# Tuning a nanobody against an acyltransferase

The target was acyl-[acyl-carrier-protein]-UDP-N-acetylglucosamine O-acyltransferase from Bacteroidota.

Target sequence: MISNQAYIHPDAKLGKNVTVEPFAYIAGDVVIGDDCWIGPGAVIHDGARIGKGCKIHTAASIACTPQDLKFVGEKTTAEIGDYNEIRECVTISRGTASRGKTVVGSHNLIMAYVHIAHDDVVGSHCVMANRVSLAGEVEVGDWAVIGGHVAVHQWTRIGEHTMIQGGALVGKDIPPFITVSNNDPVRFACVNRVGLSRRGFTPETISQIHDACRILFQSGLNYLNGCEEVEKQIPQSPERDRLIRFIRESQRGIIKPYSQSNEKDE

Starting nanobody: EVQLVESGGGLVQPGGSLTLSCAASGSSDIIFEMAWYRQAPGKKRELVAGIFYHGLPIYMDSVKGRFTISRDNAKNSVYLQMNSLRAEDTAVYYCAALTLARMDLEYWGQGTLVTVSS

Predicted starting complex, target first:
Amino acid sequence: MISNQAYIHPDAKLGKNVTVEPFAYIAGDVVIGDDCWIGPGAVIHDGARIGKGCKIHTAASIACTPQDLKFVGEKTTAEIGDYNEIRECVTISRGTASRGKTVVGSHNLIMAYVHIAHDDVVGSHCVMANRVSLAGEVEVGDWAVIGGHVAVHQWTRIGEHTMIQGGALVGKDIPPFITVSNNDPVRFACVNRVGLSRRGFTPETISQIHDACRILFQSGLNYLNGCEEVEKQIPQSPERDRLIRFIRESQRGIIKPYSQSNEKDE
Amino acid sequence: EVQLVESGGGLVQPGGSLTLSCAASGSSDIIFEMAWYRQAPGKKRELVAGIFYHGLPIYMDSVKGRFTISRDNAKNSVYLQMNSLRAEDTAVYYCAALTLARMDLEYWGQGTLVTVSS
Repeated sequence: MISNQAYIHPDAKLGKNVTVEPFAYIAGDVVIGDDCWIGPGAVIHDGARIGKGCKIHTAASIACTPQDLKFVGEKTTAEIGDYNEIRECVTISRGTASRGKTVVGSHNLIMAYVHIAHDDVVGSHCVMANRVSLAGEVEVGDWAVIGGHVAVHQWTRIGEHTMIQGGALVGKDIPPFITVSNNDPVRFACVNRVGLSRRGFTPETISQIHDACRILFQSGLNYLNGCEEVEKQIPQSPERDRLIRFIRESQRGIIKPYSQSNEKDE
Repeated sequence: EVQLVESGGGLVQPGGSLTLSCAASGSSDIIFEMAWYRQAPGKKRELVAGIFYHGLPIYMDSVKGRFTISRDNAKNSVYLQMNSLRAEDTAVYYCAALTLARMDLEYWGQGTLVTVSS
């Protein structure tokens, strides 16, 4: 059902069974897949590429102009996969010359007032609570759960299967598989055991991740020496190797290690 | 505080079916994931199935193809349709939930007994 109170540019390409509510605006250089719902007053700008089954709620702004001062009108995209729920007043900017695109995967829950900036890469199955703000060129791995009012600095990487407590000011990379705490500085709290268990990781794999994290975050070693020690003590696995690679490739550095006092203040 | 109440347990013959329900109350926050666990006598509690806010289910291998998890977000409820039940499925079934406000805290129900016997 397409409302006669919506504007849809004639060049826009809409799939089957797309619903467009009153006062929505859809620009011309737009592709929207099957079974999407476009809510009242949502604005879908040039460059939007939206998969199937997405819900885009009231006053969300998709593929909006990057806030980066180097942007001069380049033809870039915001590429959004399937089955995302994008709540009220979310902004997702299109890319700049840096990456050419902003990417959001599939099956994400993106709550009200979230900002996803230019050239961000957000994976699939993520949850971003109200008012999460990603600066430009941020990477978010699959299955990340980000609490409300978290702010993430430009070029920061957030690993897969992470949980970030609300209110955090994230200025350093967060390795995969962990739960982090404290608002500033953000710290390792523990392995995200509940999240890993619910995604079918075996107890043996979770125990190995735990042992690696104990060395990396709880031993007092710097992170590079910790990686060497993990290689010596922990049997090789995709998860072990992923932790080591993530830390070694970090350009911004890694969040602070475990601190007993921060656990008690929660 | 979130409270979870399970229902729908009972006695059923092998090959039969049951539907478990779990209703969450007392949450002012999004329950982004709900799950069913079970504990058979003398055994450790094990995950059966989980489901995200927008309905993506995850199943443990032992129940794939026989059980279906679903949720109703308007009612903050999760359901487990259990088909082709076997004696090995006899257990107390527990509902669990995670909220965005306390993502490190898992809430649990009191459980509902399912007995599969001829």

The site combined target loops bearing H107, L109, H125, V127, W143 and V145 with a helical stretch bearing V194, R198 and R199. Numbering is sequential along each chain and follows no antibody scheme, and residues belong to the nanobody unless marked as the target's.

Nothing was tested at the bench, and all structures and binding effects were computed. Each candidate was built on and compared with the baseline, the best design up to that point.

## The target helix and the CDR2 contacts

The first candidate combined L to G at position 56 in CDR2 with E to Y at position 106 in CDR3, and was far inferior by the score. L56 had rested against target H107 and H125, while E106 had formed a salt bridge with target R198. The candidate could not be placed reliably, so its contacts were unknown. Losing a packing side chain and a complementary charge could both have hurt, but their effects were not separated.

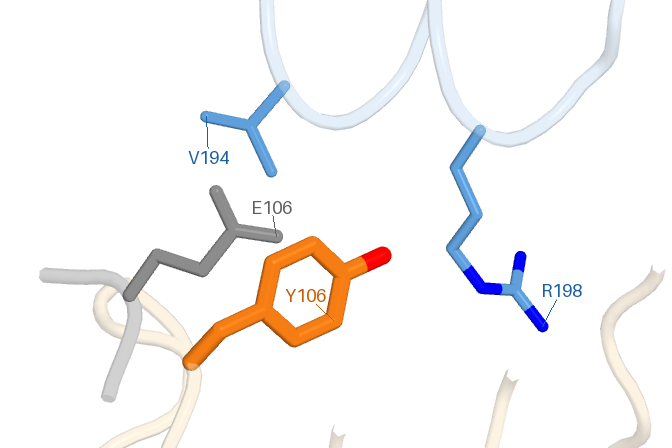
E to Y at position 106, with the old side chain in gray, the new one in orange, and target V194 and R198 in blue. Only one of the repeated predictions is pictured each time, with dashes for its possible hydrogen bonds; the discussion ignores those that don't recur across predictions.

Pairing I to L at position 58 in CDR2 with L to I at position 98 in CDR3 was predicted to be deleterious. I58 had touched target W143, R198 and R199, and L98 had touched target V194 and R198. No dependable pose emerged. Both substitutions preserved size and hydrophobicity, suggesting that branching mattered at one or both positions.

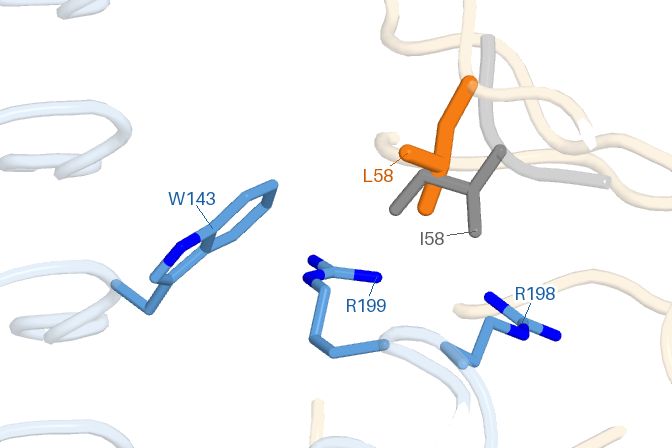
I to L at position 58, beside target W143, R198 and R199.

## CDR3 and the neighboring CDR1

M to L at position 103 in CDR3 was predicted to be neutral. Methionine had reached target V145, G147, M163 and Q165, whereas leucine kept only target V145 and M163. The extra reach apparently added little, and M103 stayed.

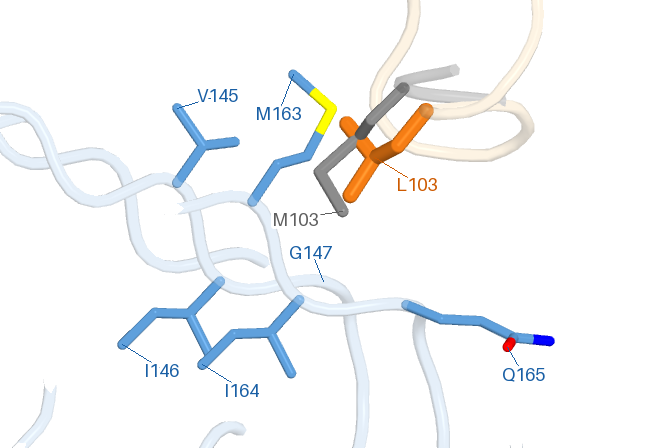
M to L at position 103, with target V145, G147, M163 and Q165.

D to H at position 104 in CDR3 was inferior by the score. Aspartate had only grazed target Q165, and the histidine candidate had no trustworthy placement. So faint a contact did not explain the decline.

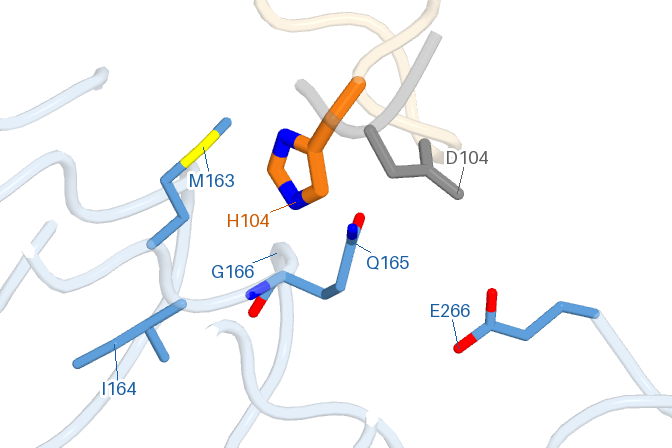
D to H at position 104, overlaid on the baseline pose near target M163, Q165 and E266.

Together, F to T at position 32 in CDR1 and A to R at position 97 in CDR3 were predicted to be strongly deleterious. F32 had covered target V127 and V145, and A97 had just brushed target R198. The new arrangement was uncertain. Reduced hydrophobic coverage or a positive charge near the target arginine might have been responsible.

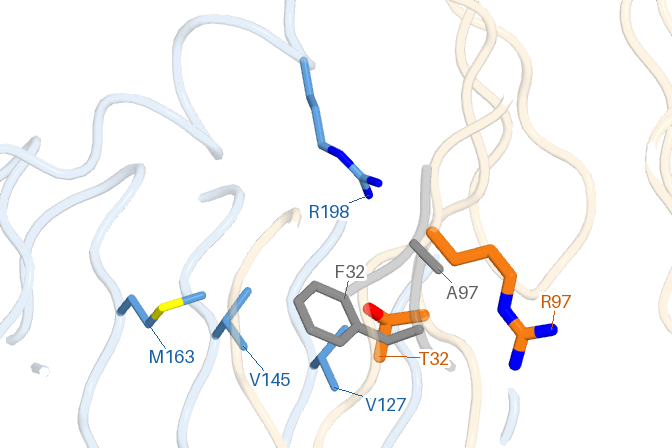
F to T at position 32 and A to R at position 97, with target V127, V145, M163 and R198.

D to N at position 104 left the score about level and was not kept. A glancing contact with target Q165 gave way to equally light ones with target M163 and V194. Elsewhere, M103 gained target I146, while I30 lost target M111 and L100 lost target A129. The negative charge thus seemed dispensable, so histidine's penalty may have come from its size or shape.

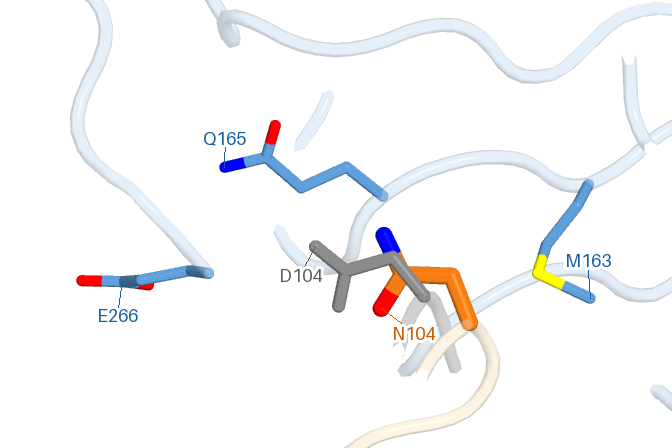
D to N at position 104, near target M163, Q165 and E266.

A to E at position 96, at the base of CDR3, was predicted to be neutral. Alanine had scarcely reached target R198, and glutamate formed a salt bridge with it. However, E106 lost its own bridge to that arginine, so one acidic partner appeared simply to replace another. The starting design remained the baseline.

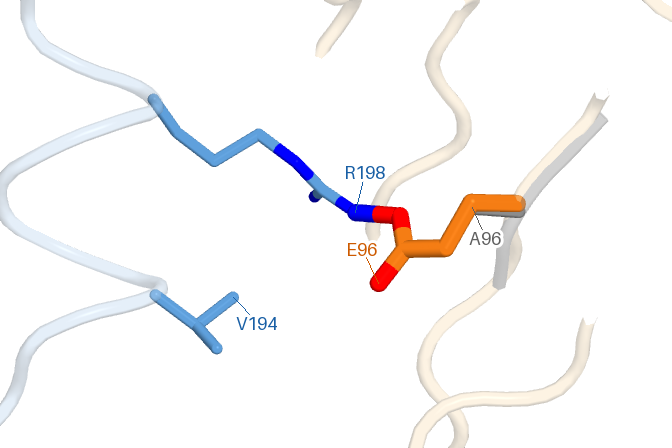
A to E at position 96, with target V194 and R198.

## The target's aromatic and aliphatic loop residues

L to Y at position 56 was predicted to be beneficial and entered the baseline. Leucine had lain against target H107 and H125, while tyrosine lay against target H125 and W143. Its broad ring plausibly suited these aromatic neighbors. In addition, A35 gained contact with target R198, and L100 traded target A129 for target M111.

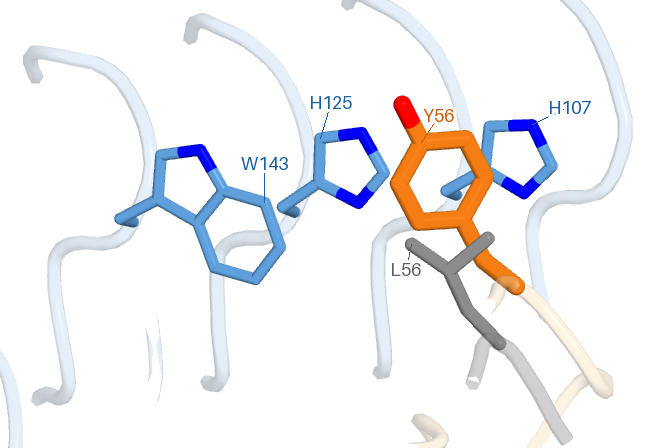
L to Y at position 56, among target H107, H125 and W143.

L to Y at position 100 in CDR3 was far inferior by the score. Leucine had packed against target M111, and with tyrosine no reliable complex was obtained. This spot may have lacked room for a rigid ring or a partner for its hydroxyl, a reminder that the same substitution can behave very differently in different surroundings.

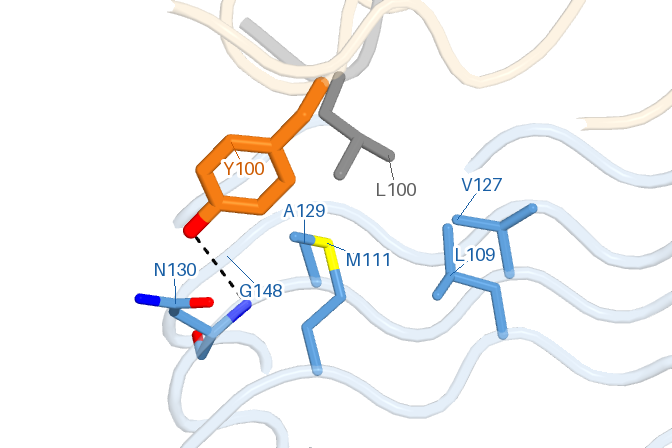
L to Y at position 100, with target L109, M111, V127 and A129.

## CDR1 and the target arginines

E to D at position 33 in CDR1 was superior by the score and was carried forward with Y56. Both acids packed against target R198 and formed salt bridges with target R198 and R199, so the contacts did not explain the gain. The shorter side chain may have held its charge in place with less flexibility to lose.

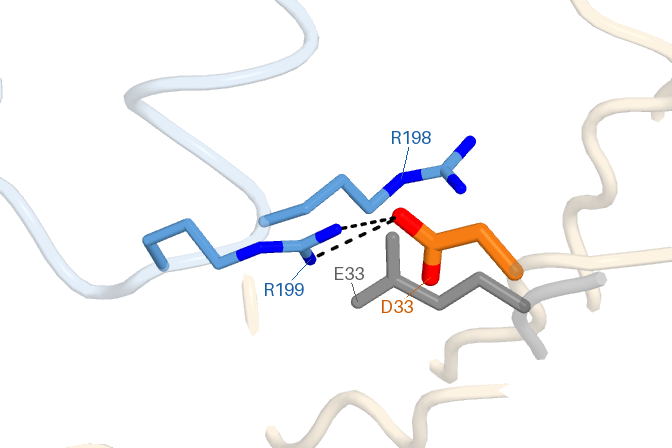
E to D at position 33, beside target R198 and R199.

F to Q at position 32 was predicted to be deleterious. In this baseline, phenylalanine lay on target V145, whereas glutamine touched target V127. F52 also lost target V127, and Y53 lost target L109. A polar side chain probably suited this nonpolar patch less well, consistent with the earlier candidate containing threonine.

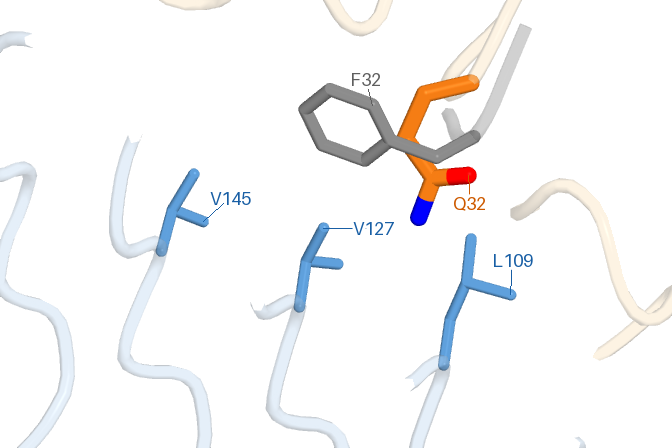
F to Q at position 32, with target L109, V127 and V145.

A candidate carrying L to F at position 98 and E to I at position 106 was inferior by the score. F98 touched target V194 and R198, where leucine in this baseline touched only the valine. I106 met target V194 but could not keep glutamate's salt bridge to target R198. The pose shifted: F32 moved from target V145 to target L109, and target R198 lost its packing with A35 and its hydrogen bond with framework Y37. Added hydrophobic contact apparently did not offset these losses, though neither substitution was tested alone.

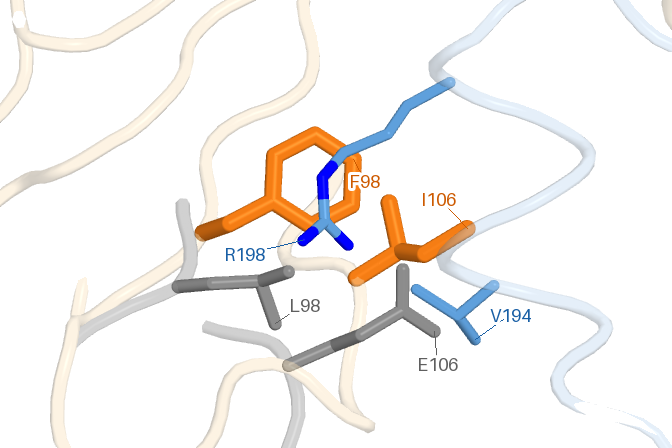
L to F at position 98 and E to I at position 106, with target V194 and R198.

## The CDR2 tip and the adjacent CDR1

Y to I at position 53 in CDR2 was predicted to be deleterious. Tyrosine had leaned on target L109, but isoleucine found no lasting partner. Packing also disappeared between F32 and target V145, D33 and target R198, and F52 and target V127, suggesting an effect that spread beyond the substituted residue.

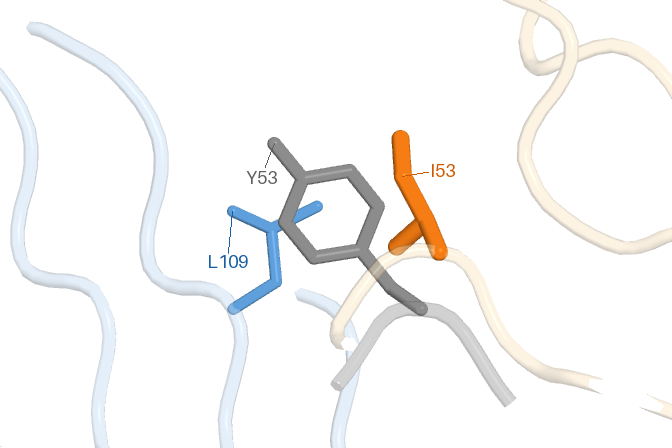
Y to I at position 53, next to target L109.

Combining Y to W at position 53 with H to L at position 54 was predicted to be beneficial, and both joined the baseline. W53 kept the contact with target L109 and added a hydrogen bond to target E85. H54 had packed against target H107, N108 and L109, while L54 met target N84, E85 and H107. Y56 also gained target H107, and I58 gained target W143. CDR2 seemed to fit more closely, but the gain could not be assigned to either substitution alone.

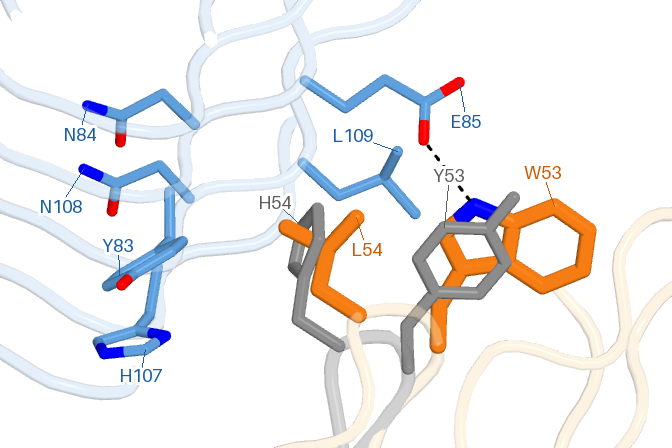
Y to W at position 53 and H to L at position 54, with target N84, E85, H107, N108 and L109.

D to W at position 33 was far inferior by the score. Aspartate had supplied packing and a salt bridge to target R198, and the tryptophan candidate could not be positioned with confidence. Lost charge pairing, added bulk or both were likely causes.

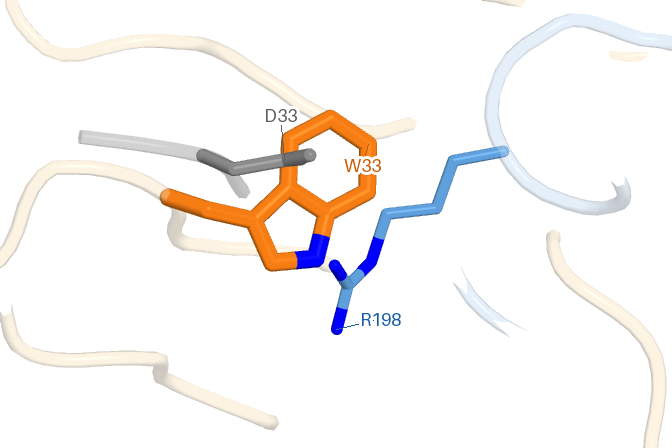
D to W at position 33, beside target R198.

W to L at position 53 was superior by the score and was retained. Leucine gave up the hydrogen bond to target E85 and only skimmed target L109, but L54 and L100 both gained packing on that target leucine. Meanwhile, F32 lost target V145, and D33 and L47 stopped packing against target R198. The hydrogen bond was evidently dispensable. Leucine may have let its neighbors settle, but smaller size alone was no explanation, since isoleucine had fared poorly. Isoleucine branches closer to the backbone and had been tested beside H54, and either difference could have mattered.

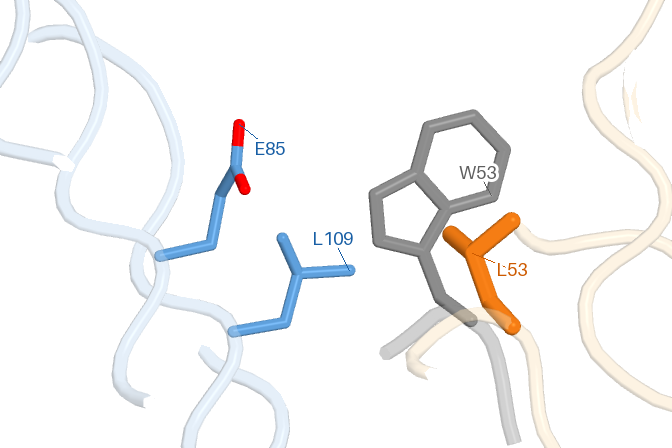
W to L at position 53, with target E85 and L109.

## The whole interface

That candidate was the best overall, far superior to the start by the score, and its interface was predicted with confidence. It carried E to D at position 33, Y to L at position 53, H to L at position 54 and L to Y at position 56.

Final nanobody: EVQLVESGGGLVQPGGSLTLSCAASGSSDIIFDMAWYRQAPGKKRELVAGIFLLGYPIYMDSVKGRFTISRDNAKNSVYLQMNSLRAEDTAVYYCAALTLARMDLEYWGQGTLVTVSS

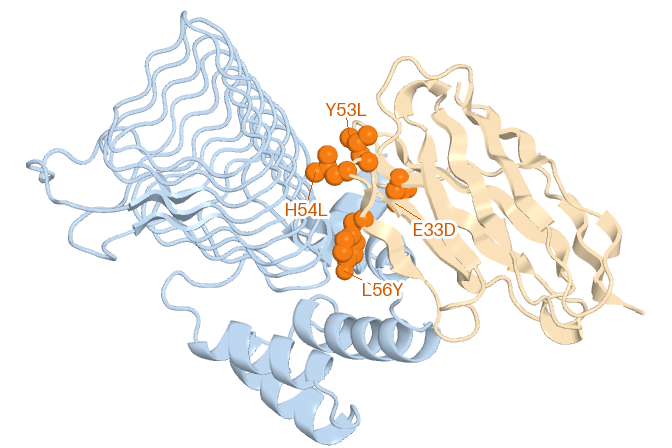
The final complex, with the target in pale blue, the nanobody in pale orange and the side chains that differ from the start as orange spheres.

At the helix, the predictions favored acidic partners for target R198: a short aspartate at position 33 and the retained glutamate at 106. Y37 supported them with hydrogen bonds to target S197 and R198, while L98 packed against target V194 and R198, and I58 against target R199.

Across the loops, they favored tyrosine at position 56 against target H107, H125 and W143, with F52 sharing that tryptophan. The nonpolar patch suited phenylalanine at 32 on target V127, leucine at 100 on target L109 and M111, and methionine or leucine at 103 on target V145. Leucines at 53 and 54 were the preferred pair, with L54 making most of the contact.

The predictions disfavored bulky aromatics at 33 or 100, a polar residue at 32, histidine at 104 and isoleucine at 53 beside H54. They also went against the paired substitutions that removed the acid at 106 or swapped the branching at 58 and 98.